Student: The target is a glutaredoxin domain-containing protein from Methanomicrobiales.

Target sequence: MAEVIVYSQKEHPQCEELKGVLREQGVSYREINIHNPEAVIALKEQGCTALEPPVISVRSGNRIQNVLTNDDLFWDGTLIREAVLDLAGKTSSVIT

Starting nanobody, numbered sequentially along the chain: QVQLQESGGGLVQPGGSLRLSCSASGSGVSKADFGWYRQALGKQRELVANIALSGITAYIDSVKGRFTISRDNAKNMVYLQMNSLKPEDTAVYFCNARERSGSPGRERPEYWGQGTQVTVSS

Here is the predicted structure of the unmutated complex.
Amino acid sequence: MAEVIVYSQKEHPQCEELKGVLREQGVSYREINIHNPEAVIALKEQGCTALEPPVISVRSGNRIQNVLTNDDLFWDGTLIREAVLDLAGKTSSVIT
Amino acid sequence: QVQLQESGGGLVQPGGSLRLSCSASGSGVSKADFGWYRQALGKQRELVANIALSGITAYIDSVKGRFTISRDNAKNMVYLQMNSLKPEDTAVYFCNARERSGSPGRERPEYWGQGTQVTVSS
Repeated sequence: MAEVIVYSQKEHPQCEELKGVLREQGVSYREINIHNPEAVIALKEQGCTALEPPVISVRSGNRIQNVLTNDDLFWDGTLIREAVLDLAGKTSSVIT
Repeated sequence: QVQLQESGGGLVQPGGSLRLSCSASGSGVSKADFGWYRQALGKQRELVANIALSGITAYIDSVKGRFTISRDNAKNMVYLQMNSLKPEDTAVYFCNARERSGSPGRERPEYWGQGTQVTVSS
């Protein structure tokens, strides 16, 4: 089963918007503050050294399969719902 | 930096089709997301469609199913295929590029073309 990880920041409207859509779609996710040392290390290993929250990743086992950054998720401040729906579909496909 | 030039606008009858092209050049093209905006006379410019560097696309409701945005990264071209055109699609269409930021909280560099006129009338 694929695991979704949301790298977020407290009191951040875009983070709340993303989490809201994930909940609407029934996607289970784990949340970690993007500034926690573990989050920084994990994202750095994926080549993401200067990150604006939110960032969302999909993990299957011990491998991260997909990373969507703030730039992937938002256009001019508006959440691209199609990106979240596409990710939700991939988590279903990756399970098997 | 990104330079943008649109082409393919013109006069078309309702129900017709047009394909807009946007030629992108400059050092920022390889890290850019693109969008098409339009501005009708006397109205505010509005987003029509966008395509991320990843290939993910999005559209406003009024054009879904009629317009298709695509990009050819090898040619640095962005296209807007417009089918089933209606008079309300009449506007100047602008290509827009936004370079991806590497820094949290930093504004993304943004670039515009000069626009191409699309007129849908009988």

The structures and binding effects here may be plausible, but all are computed rather than measured.

True or false: G102T would boost the binder's affinity for the target.

Tutor: False; predicted affinity stays about level. Gly102, in the binder's CDR3 loop, only grazes the target's Ala50, and threonine grazes the neighbouring Thr49 instead. Elsewhere, the binder's Arg98 and Pro104 stop packing against the target's Asp76 and Glu52, respectively. The new side chain finds no firm partner, and the starting design remains the parent sequence.

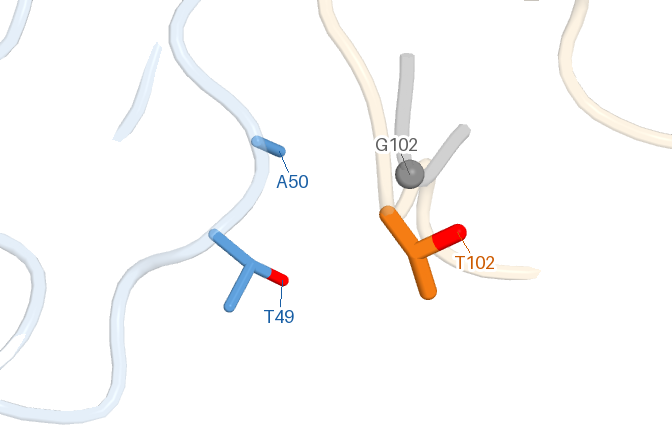
G102T beside the target's Thr49 and Ala50, with the old side chain in gray, the new one in orange and target residues in blue. Each close-up shows one of several predicted models, with close polar atoms joined by dashes; the text follows the consensus of the predictions, so the two can differ.

Student: Could S101R weaken the interaction with the target?

Tutor: Unlikely; it should strengthen it. Ser101 in CDR3 makes a backbone hydrogen bond to the target's Asp71. Arginine keeps that bond, packs against the target's Glu52 and forms salt bridges with both Glu52 and Asp71. A long, positive side chain suits these acidic neighbours, which probably outweighs the binder's Pro104 losing contact with the target's Leu51. This variant becomes the parent sequence.

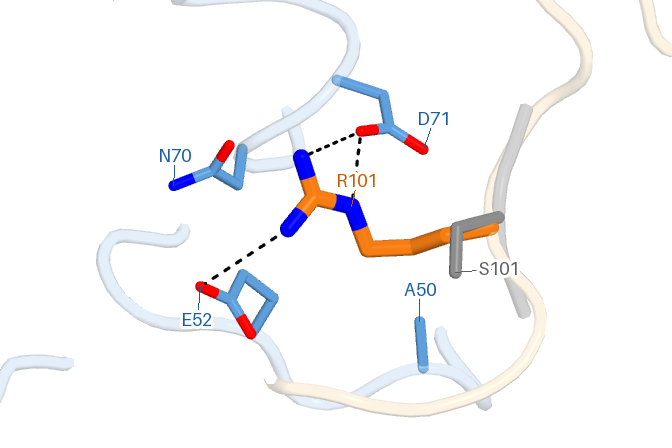
S101R with the target's Ala50, Glu52, Asn70 and Asp71.

Student: True or false: G105L makes the nanobody a weaker binder of the target.

Tutor: True, it is predicted to become far weaker. Gly105 in CDR3 makes a backbone hydrogen bond to the target's Glu52. With leucine, no reliable bound arrangement emerges, so there are no new contacts to inspect. Glycine allows backbone angles that other residues resist, and the loop may need that freedom here.

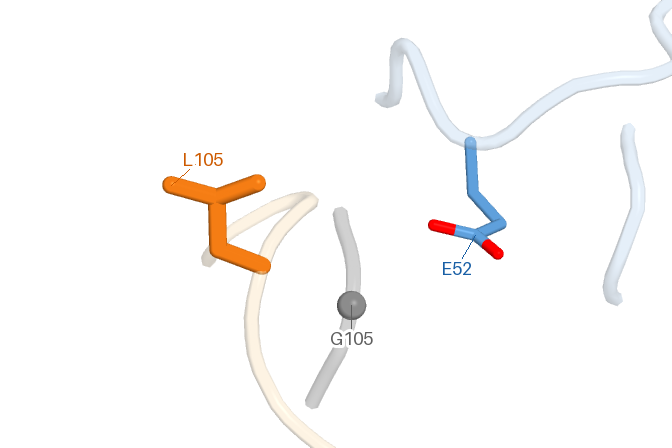
G105L with the target's Glu52.

Student: Is binding to the target lower or higher after R108L?

Tutor: Much lower, by prediction. Arg108 in CDR3 packs against the target's Asp71, forms a salt bridge with it and hydrogen-bonds to its backbone. Leucine offers neither a charge nor a side-chain hydrogen bond donor, which may be why this variant cannot be placed on the target with confidence.

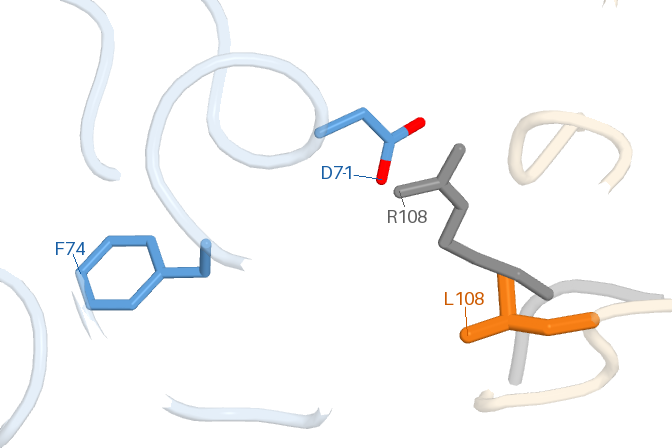
R108L with the target's Asp71 and Phe74.

Student: Predict the direction in which G105S shifts affinity for the target.

Tutor: Downward; affinity likely drops. Serine loses glycine's backbone bond to the target's Glu52 and makes no lasting contact of its own. The binder's Arg108 also loses its bond to the backbone of the target's Asp71. The target's Asp76 gains a hydrogen bond from the binder's Tyr37, but now lies near the binder's Glu110, another negative charge. Even a small side chain seems to disturb this loop.

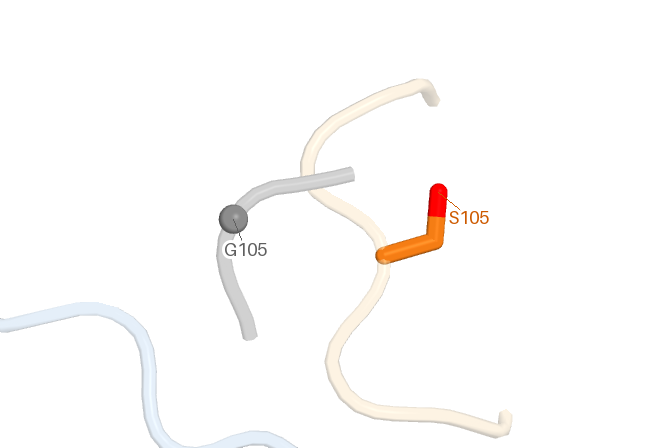
G105S, with the old binder laid onto the new pose and no target residue close enough to be drawn.

Student: Now that the parent sequence carries Arg101, does G102T weaken the interaction?

Tutor: No, the modelled interaction tightens. Gly102 only brushes the target's Thr49 and Ala50, whereas Thr102 makes a backbone hydrogen bond to Thr49. The binder's Arg101 gives up its salt bridge with the target's Glu52, yet the balance is favorable. The same swap was neutral beside Ser101, so Arg101 may position the loop to let this bond form. This variant becomes the parent sequence.

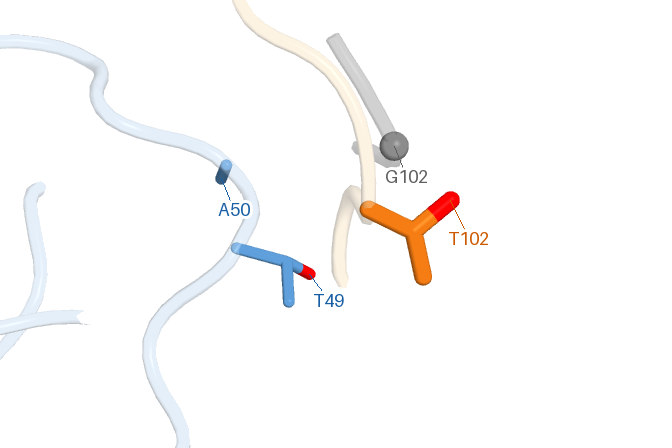
G102T in the Arg101 background, with the target's Thr49 and Ala50.

Student: True or false: G35F+S103W would boost affinity for the target.

Tutor: False; predicted affinity falls sharply. Gly35 in CDR1 lightly touches the target's Trp75, and Ser103 in CDR3 skims the target's Thr49 and Ala50. With large aromatic rings at both positions, no dependable complex emerges. Crowding is plausible, but this variant cannot tell us which swap is responsible.

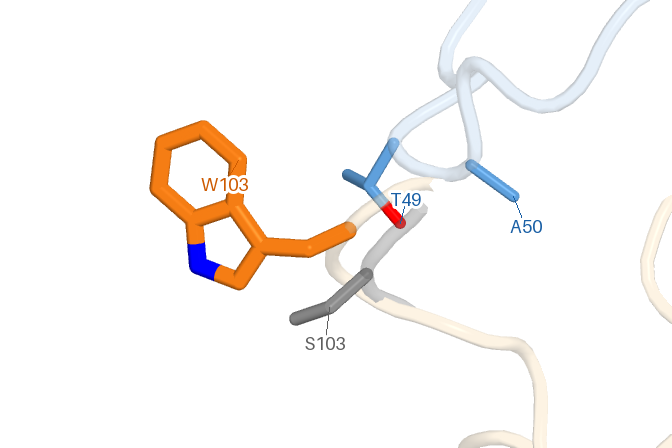
The S103W swap with the target's Thr49 and Ala50.

Student: Could N50Y weaken the interaction?

Tutor: Unlikely; it should stay similar. Asn50 in CDR2 rests against the target's Trp75. Tyrosine keeps that contact and also reaches the target's Ile80. An aromatic ring is a reasonable partner for those hydrophobic residues, and the contacts do not explain why it brings no clear gain. The parent sequence keeps Asn50.

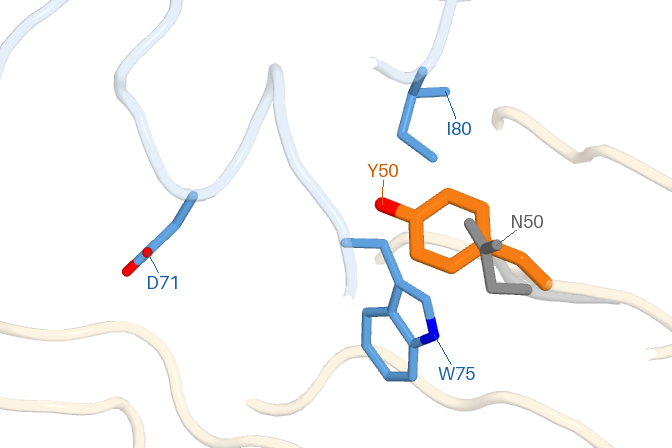
N50Y with the target's Asp71, Trp75 and Ile80.

Student: True or false: P104G makes the nanobody a weaker binder.

Tutor: True, it is expected to become weaker. Pro104 in CDR3 packs against the target's Ala50, while glycine holds no stable contact. The swap removes a small nonpolar surface and loosens the backbone, and either could contribute to the loss.

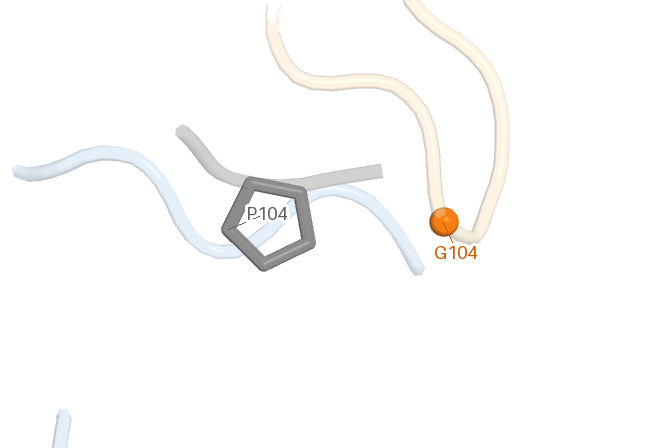
P104G, with the old binder laid onto the new pose and no target residue near enough to be drawn.

Student: Is binding lower or higher after D33F+G35M?

Tutor: Far lower, according to the prediction. Both positions are in CDR1, where Asp33 packs against the target's Trp75 and Gly35 just touches it. The variant has no trustworthy bound structure. Hydrophobic side chains might seem suited to tryptophan, but these may fill the space its ring needs. Their separate effects are unknown.

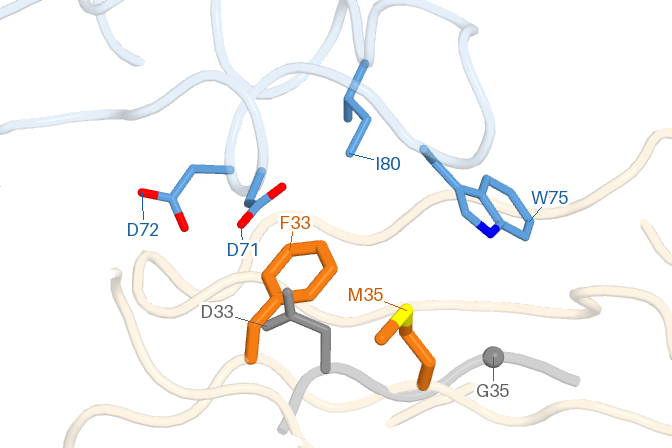
D33F+G35M with the target's Asp71, Asp72, Trp75 and Ile80.

Student: Which way does G35Y alone shift affinity?

Tutor: Steeply downward, most likely. Glycine's light contact with the target's Trp75 gives way to a variant with no convincing placement on the target. This time position 35 is isolated, so a bulky residue there is enough to cause the loss. Together with the phenylalanine and methionine variants, it suggests that Gly35 helps by leaving room for Trp75.

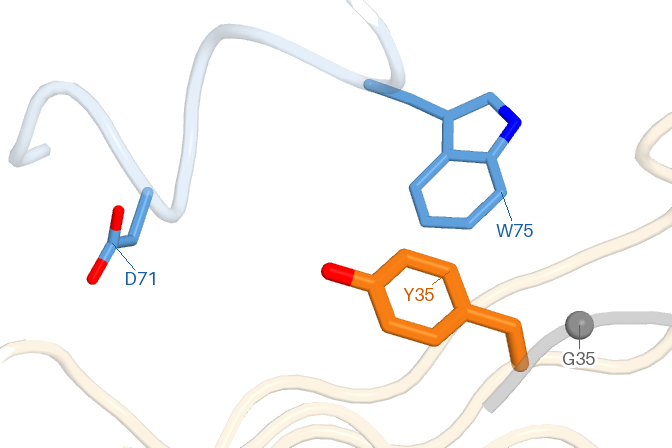
G35Y with the target's Asp71 and Trp75.

Student: Does I56Q+R98F weaken the interaction?

Tutor: Yes, it is predicted to weaken it greatly. Ile56 in CDR2 lies against Glu82, Ala83 and Asp86 on a target helix. Arg98 in CDR3 packs against the target's Trp75 and forms a salt bridge with its Asp76. The variant yields no reliable complex. Glutamine makes a nonpolar contact polar and phenylalanine removes a positive charge, so either or both could be at fault.

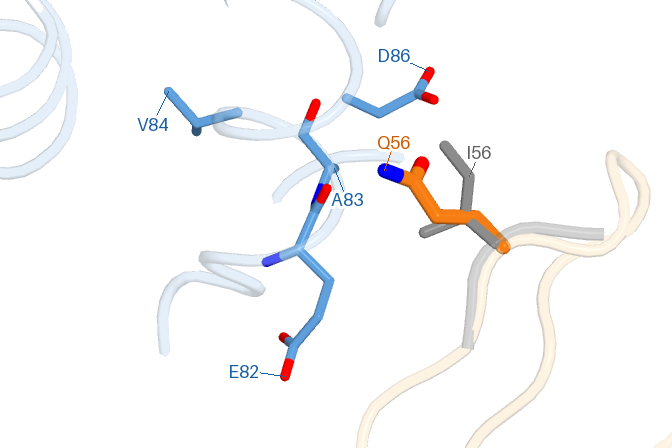
I56Q with the target's Glu82, Ala83, Val84 and Asp86, the variant laid onto the earlier design's pose.

Student: True or false: R108G would boost affinity.

Tutor: False; computed affinity goes down. Arginine's packing, salt bridge and hydrogen bond with the target's Asp71 all disappear, and the binder's Arg101 loses a hydrogen bond to the target's Asn70. New hydrogen bonds from the binder's Ser54 and Arg100, to the target's Asp72 and Thr69 respectively, do not compensate. Since both leucine and glycine fare worse, arginine's charge and reach probably matter.

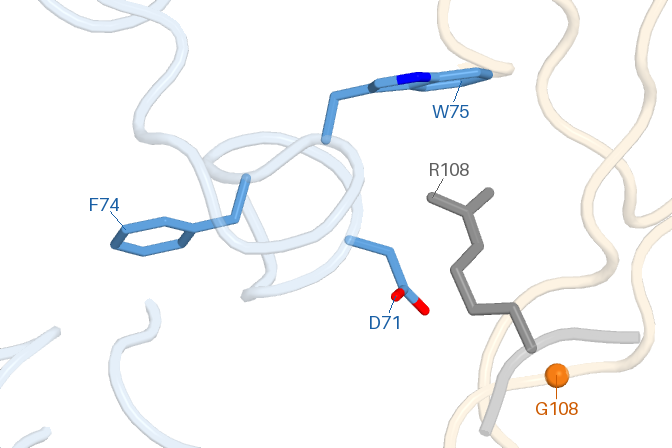
R108G with the target's Asp71, Phe74 and Trp75.

Student: Could G105M weaken the interaction?

Tutor: Yes, it likely weakens it. The backbone bond to the target's Glu52 is lost again, and methionine settles against nothing on the target. Branched, small polar and long flexible replacements have each done worse, which points to a need for glycine's backbone freedom or lack of bulk.

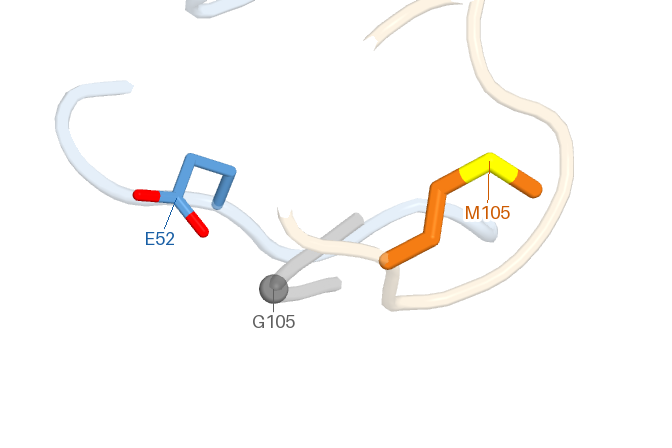
G105M with the target's Glu52.

Student: True or false: A52L+R98K makes the nanobody a weaker binder.

Tutor: False, it is predicted to become a far stronger one. Ala52 in CDR2 has no persistent contact, whereas leucine packs against the target's Asp72, Trp75 and Ile80. Lys98, like the arginine before it, packs against Trp75 and forms a salt bridge with the target's Asp76. The binder's Ala58 gains contact with the target's Glu82, while its Arg108 loses the bond to the backbone of the target's Asp71. Leucine filling a largely hydrophobic gap is an attractive explanation, but the swaps come together, so neither can claim the gain alone. Both enter the parent sequence.

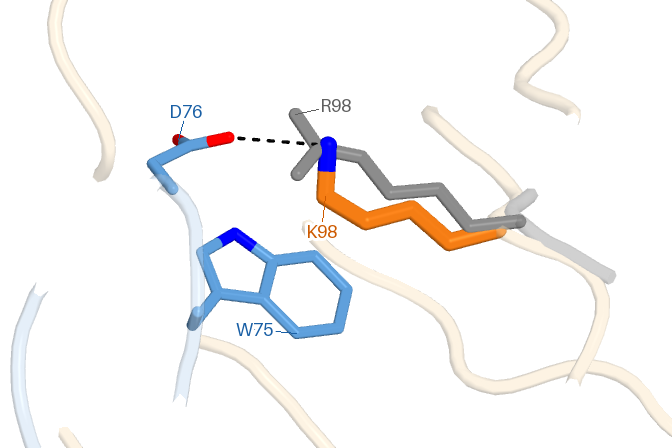
The R98K swap with the target's Trp75 and Asp76.

Student: Is binding lower or higher after S103A?

Tutor: Neither; it is predicted to be essentially the same. Serine and alanine both make only glancing contact with the target's Thr49 and Ala50, so the hydroxyl at this CDR3 position appears to contribute little. The parent sequence keeps Ser103.

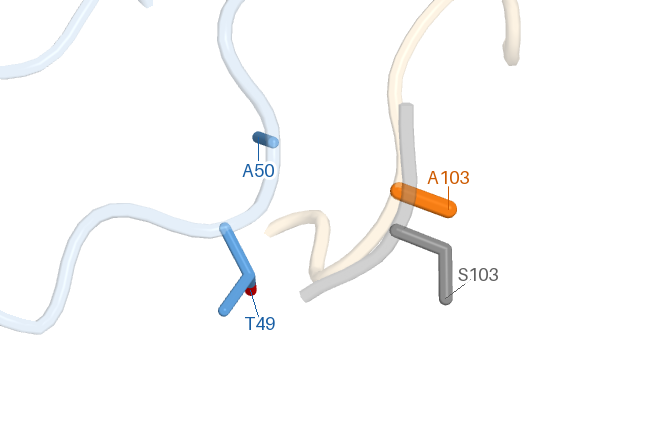
S103A with the target's Thr49 and Ala50.

Student: Predict the direction in which K98M shifts affinity.

Tutor: Downward; affinity likely drops. Methionine still packs against the target's Trp75 but cannot form lysine's salt bridge with Asp76. The binder's Tyr37 also loses its hydrogen bond to that aspartate, and new packing between the binder's Pro104 and the target's Leu51 does not make up for it. Methionine is close to lysine in size, so the positive charge seems to be what is missing.

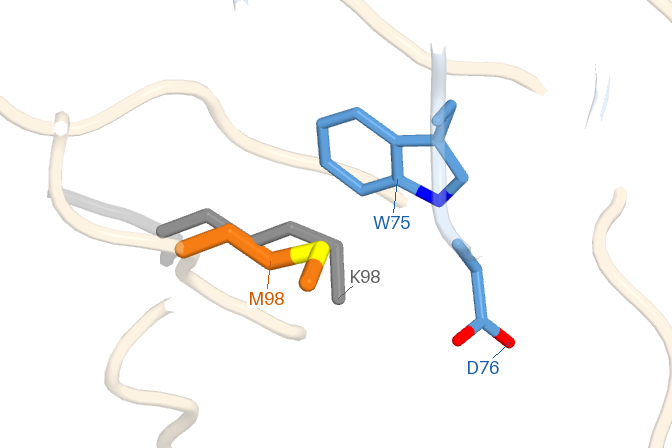
K98M with the target's Trp75 and Asp76.

Student: Does S103N+P104H weaken the interaction?

Tutor: No, the modelled interaction is essentially unaffected. Asn103 skims the target's Thr49 and Ala50 just as serine does. His104 packs against the target's Leu51, replacing proline's contact with Ala50. Given the loss with glycine, position 104 may need a side chain that reaches the target more than it needs proline itself, though the accompanying swap leaves that uncertain. The parent sequence is unchanged.

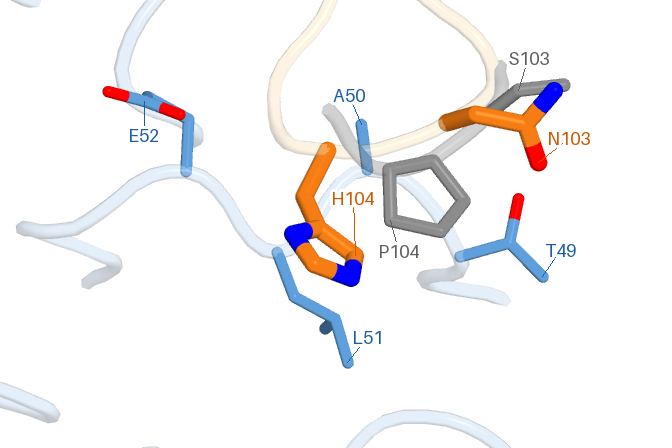
S103N+P104H with the target's Thr49, Ala50, Leu51 and Glu52.

Student: True or false: L52Y would boost affinity.

Tutor: False; predicted affinity goes down. Tyrosine keeps leucine's packing against the target's Asp72, Trp75 and Ile80, and adds a hydrogen bond to the backbone of the target's Phe74. The binder's Ala58 also reaches the target's Ile80, and its Arg108 regains the bond to the backbone of the target's Asp71. These added contacts do not explain the loss. The larger, rigid ring may simply fit less comfortably, and Leu52 stays.

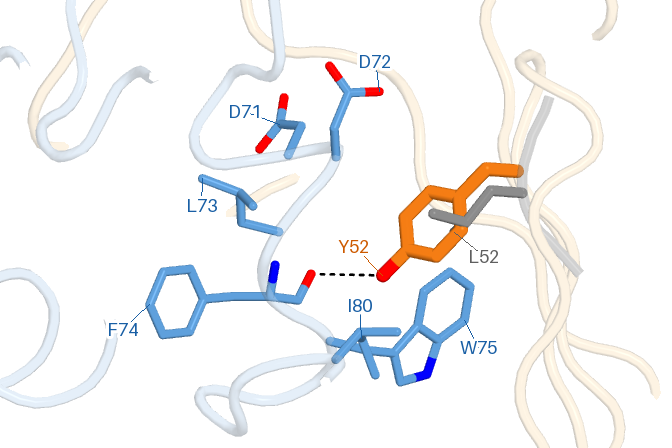
L52Y with the target's Asp71, Asp72, Leu73, Phe74, Trp75 and Ile80.

Student: Which design comes out best overall?

Tutor: The one carrying A52L+R98K+S101R+G102T. It is predicted to bind far better than the starting nanobody, and its interface is modelled with confidence.

Final sequence: QVQLQESGGGLVQPGGSLRLSCSASGSGVSKADFGWYRQALGKQRELVANILLSGITAYIDSVKGRFTISRDNAKNMVYLQMNSLKPEDTAVYFCNAKERRTSPGRERPEYWGQGTQVTVSS

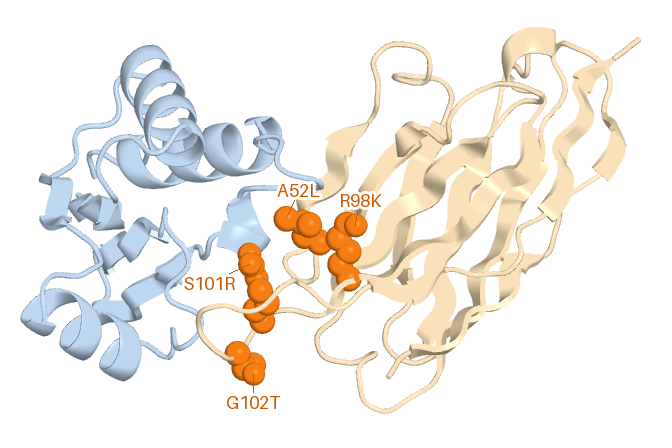
The whole final complex, with the target in pale blue, the binder in pale orange and the side chains that differ from the start as orange spheres.

Student: What does this target want from a binder?

Tutor: The predictions favor a close fit around the target's Trp75, with positive charges for the aspartates nearby. The binder's Asp33, Leu47, Asn50, Leu52 and Lys98 pack against that loop tryptophan, Tyr37 hydrogen-bonds to it, and Gly35 appears to leave it room. At binder position 52, a medium-sized aliphatic side chain that also reaches the target's Ile80 is preferred to tyrosine. The binder's Ile56 and Ala58 extend the packing onto the helix bearing the target's Glu82, although neither is tested alone.

In CDR3, the predictions favor long, positive side chains: Lys98 for the target's Asp76, and Arg101 and Arg108 for its Asp71. The binder's Arg100 also pairs with the target's Asp72, but is untested. Along the target's Thr49 to Glu52, they favor the binder's Thr102 alongside Arg101, a side chain that can pack at 104, and glycine at 105, while position 103 accepts modest changes.

The swaps to avoid, on these predictions, are those that add bulk at binder position 35, replace Gly105, reduce Pro104 to glycine, or remove the positive charge at 98 or 108.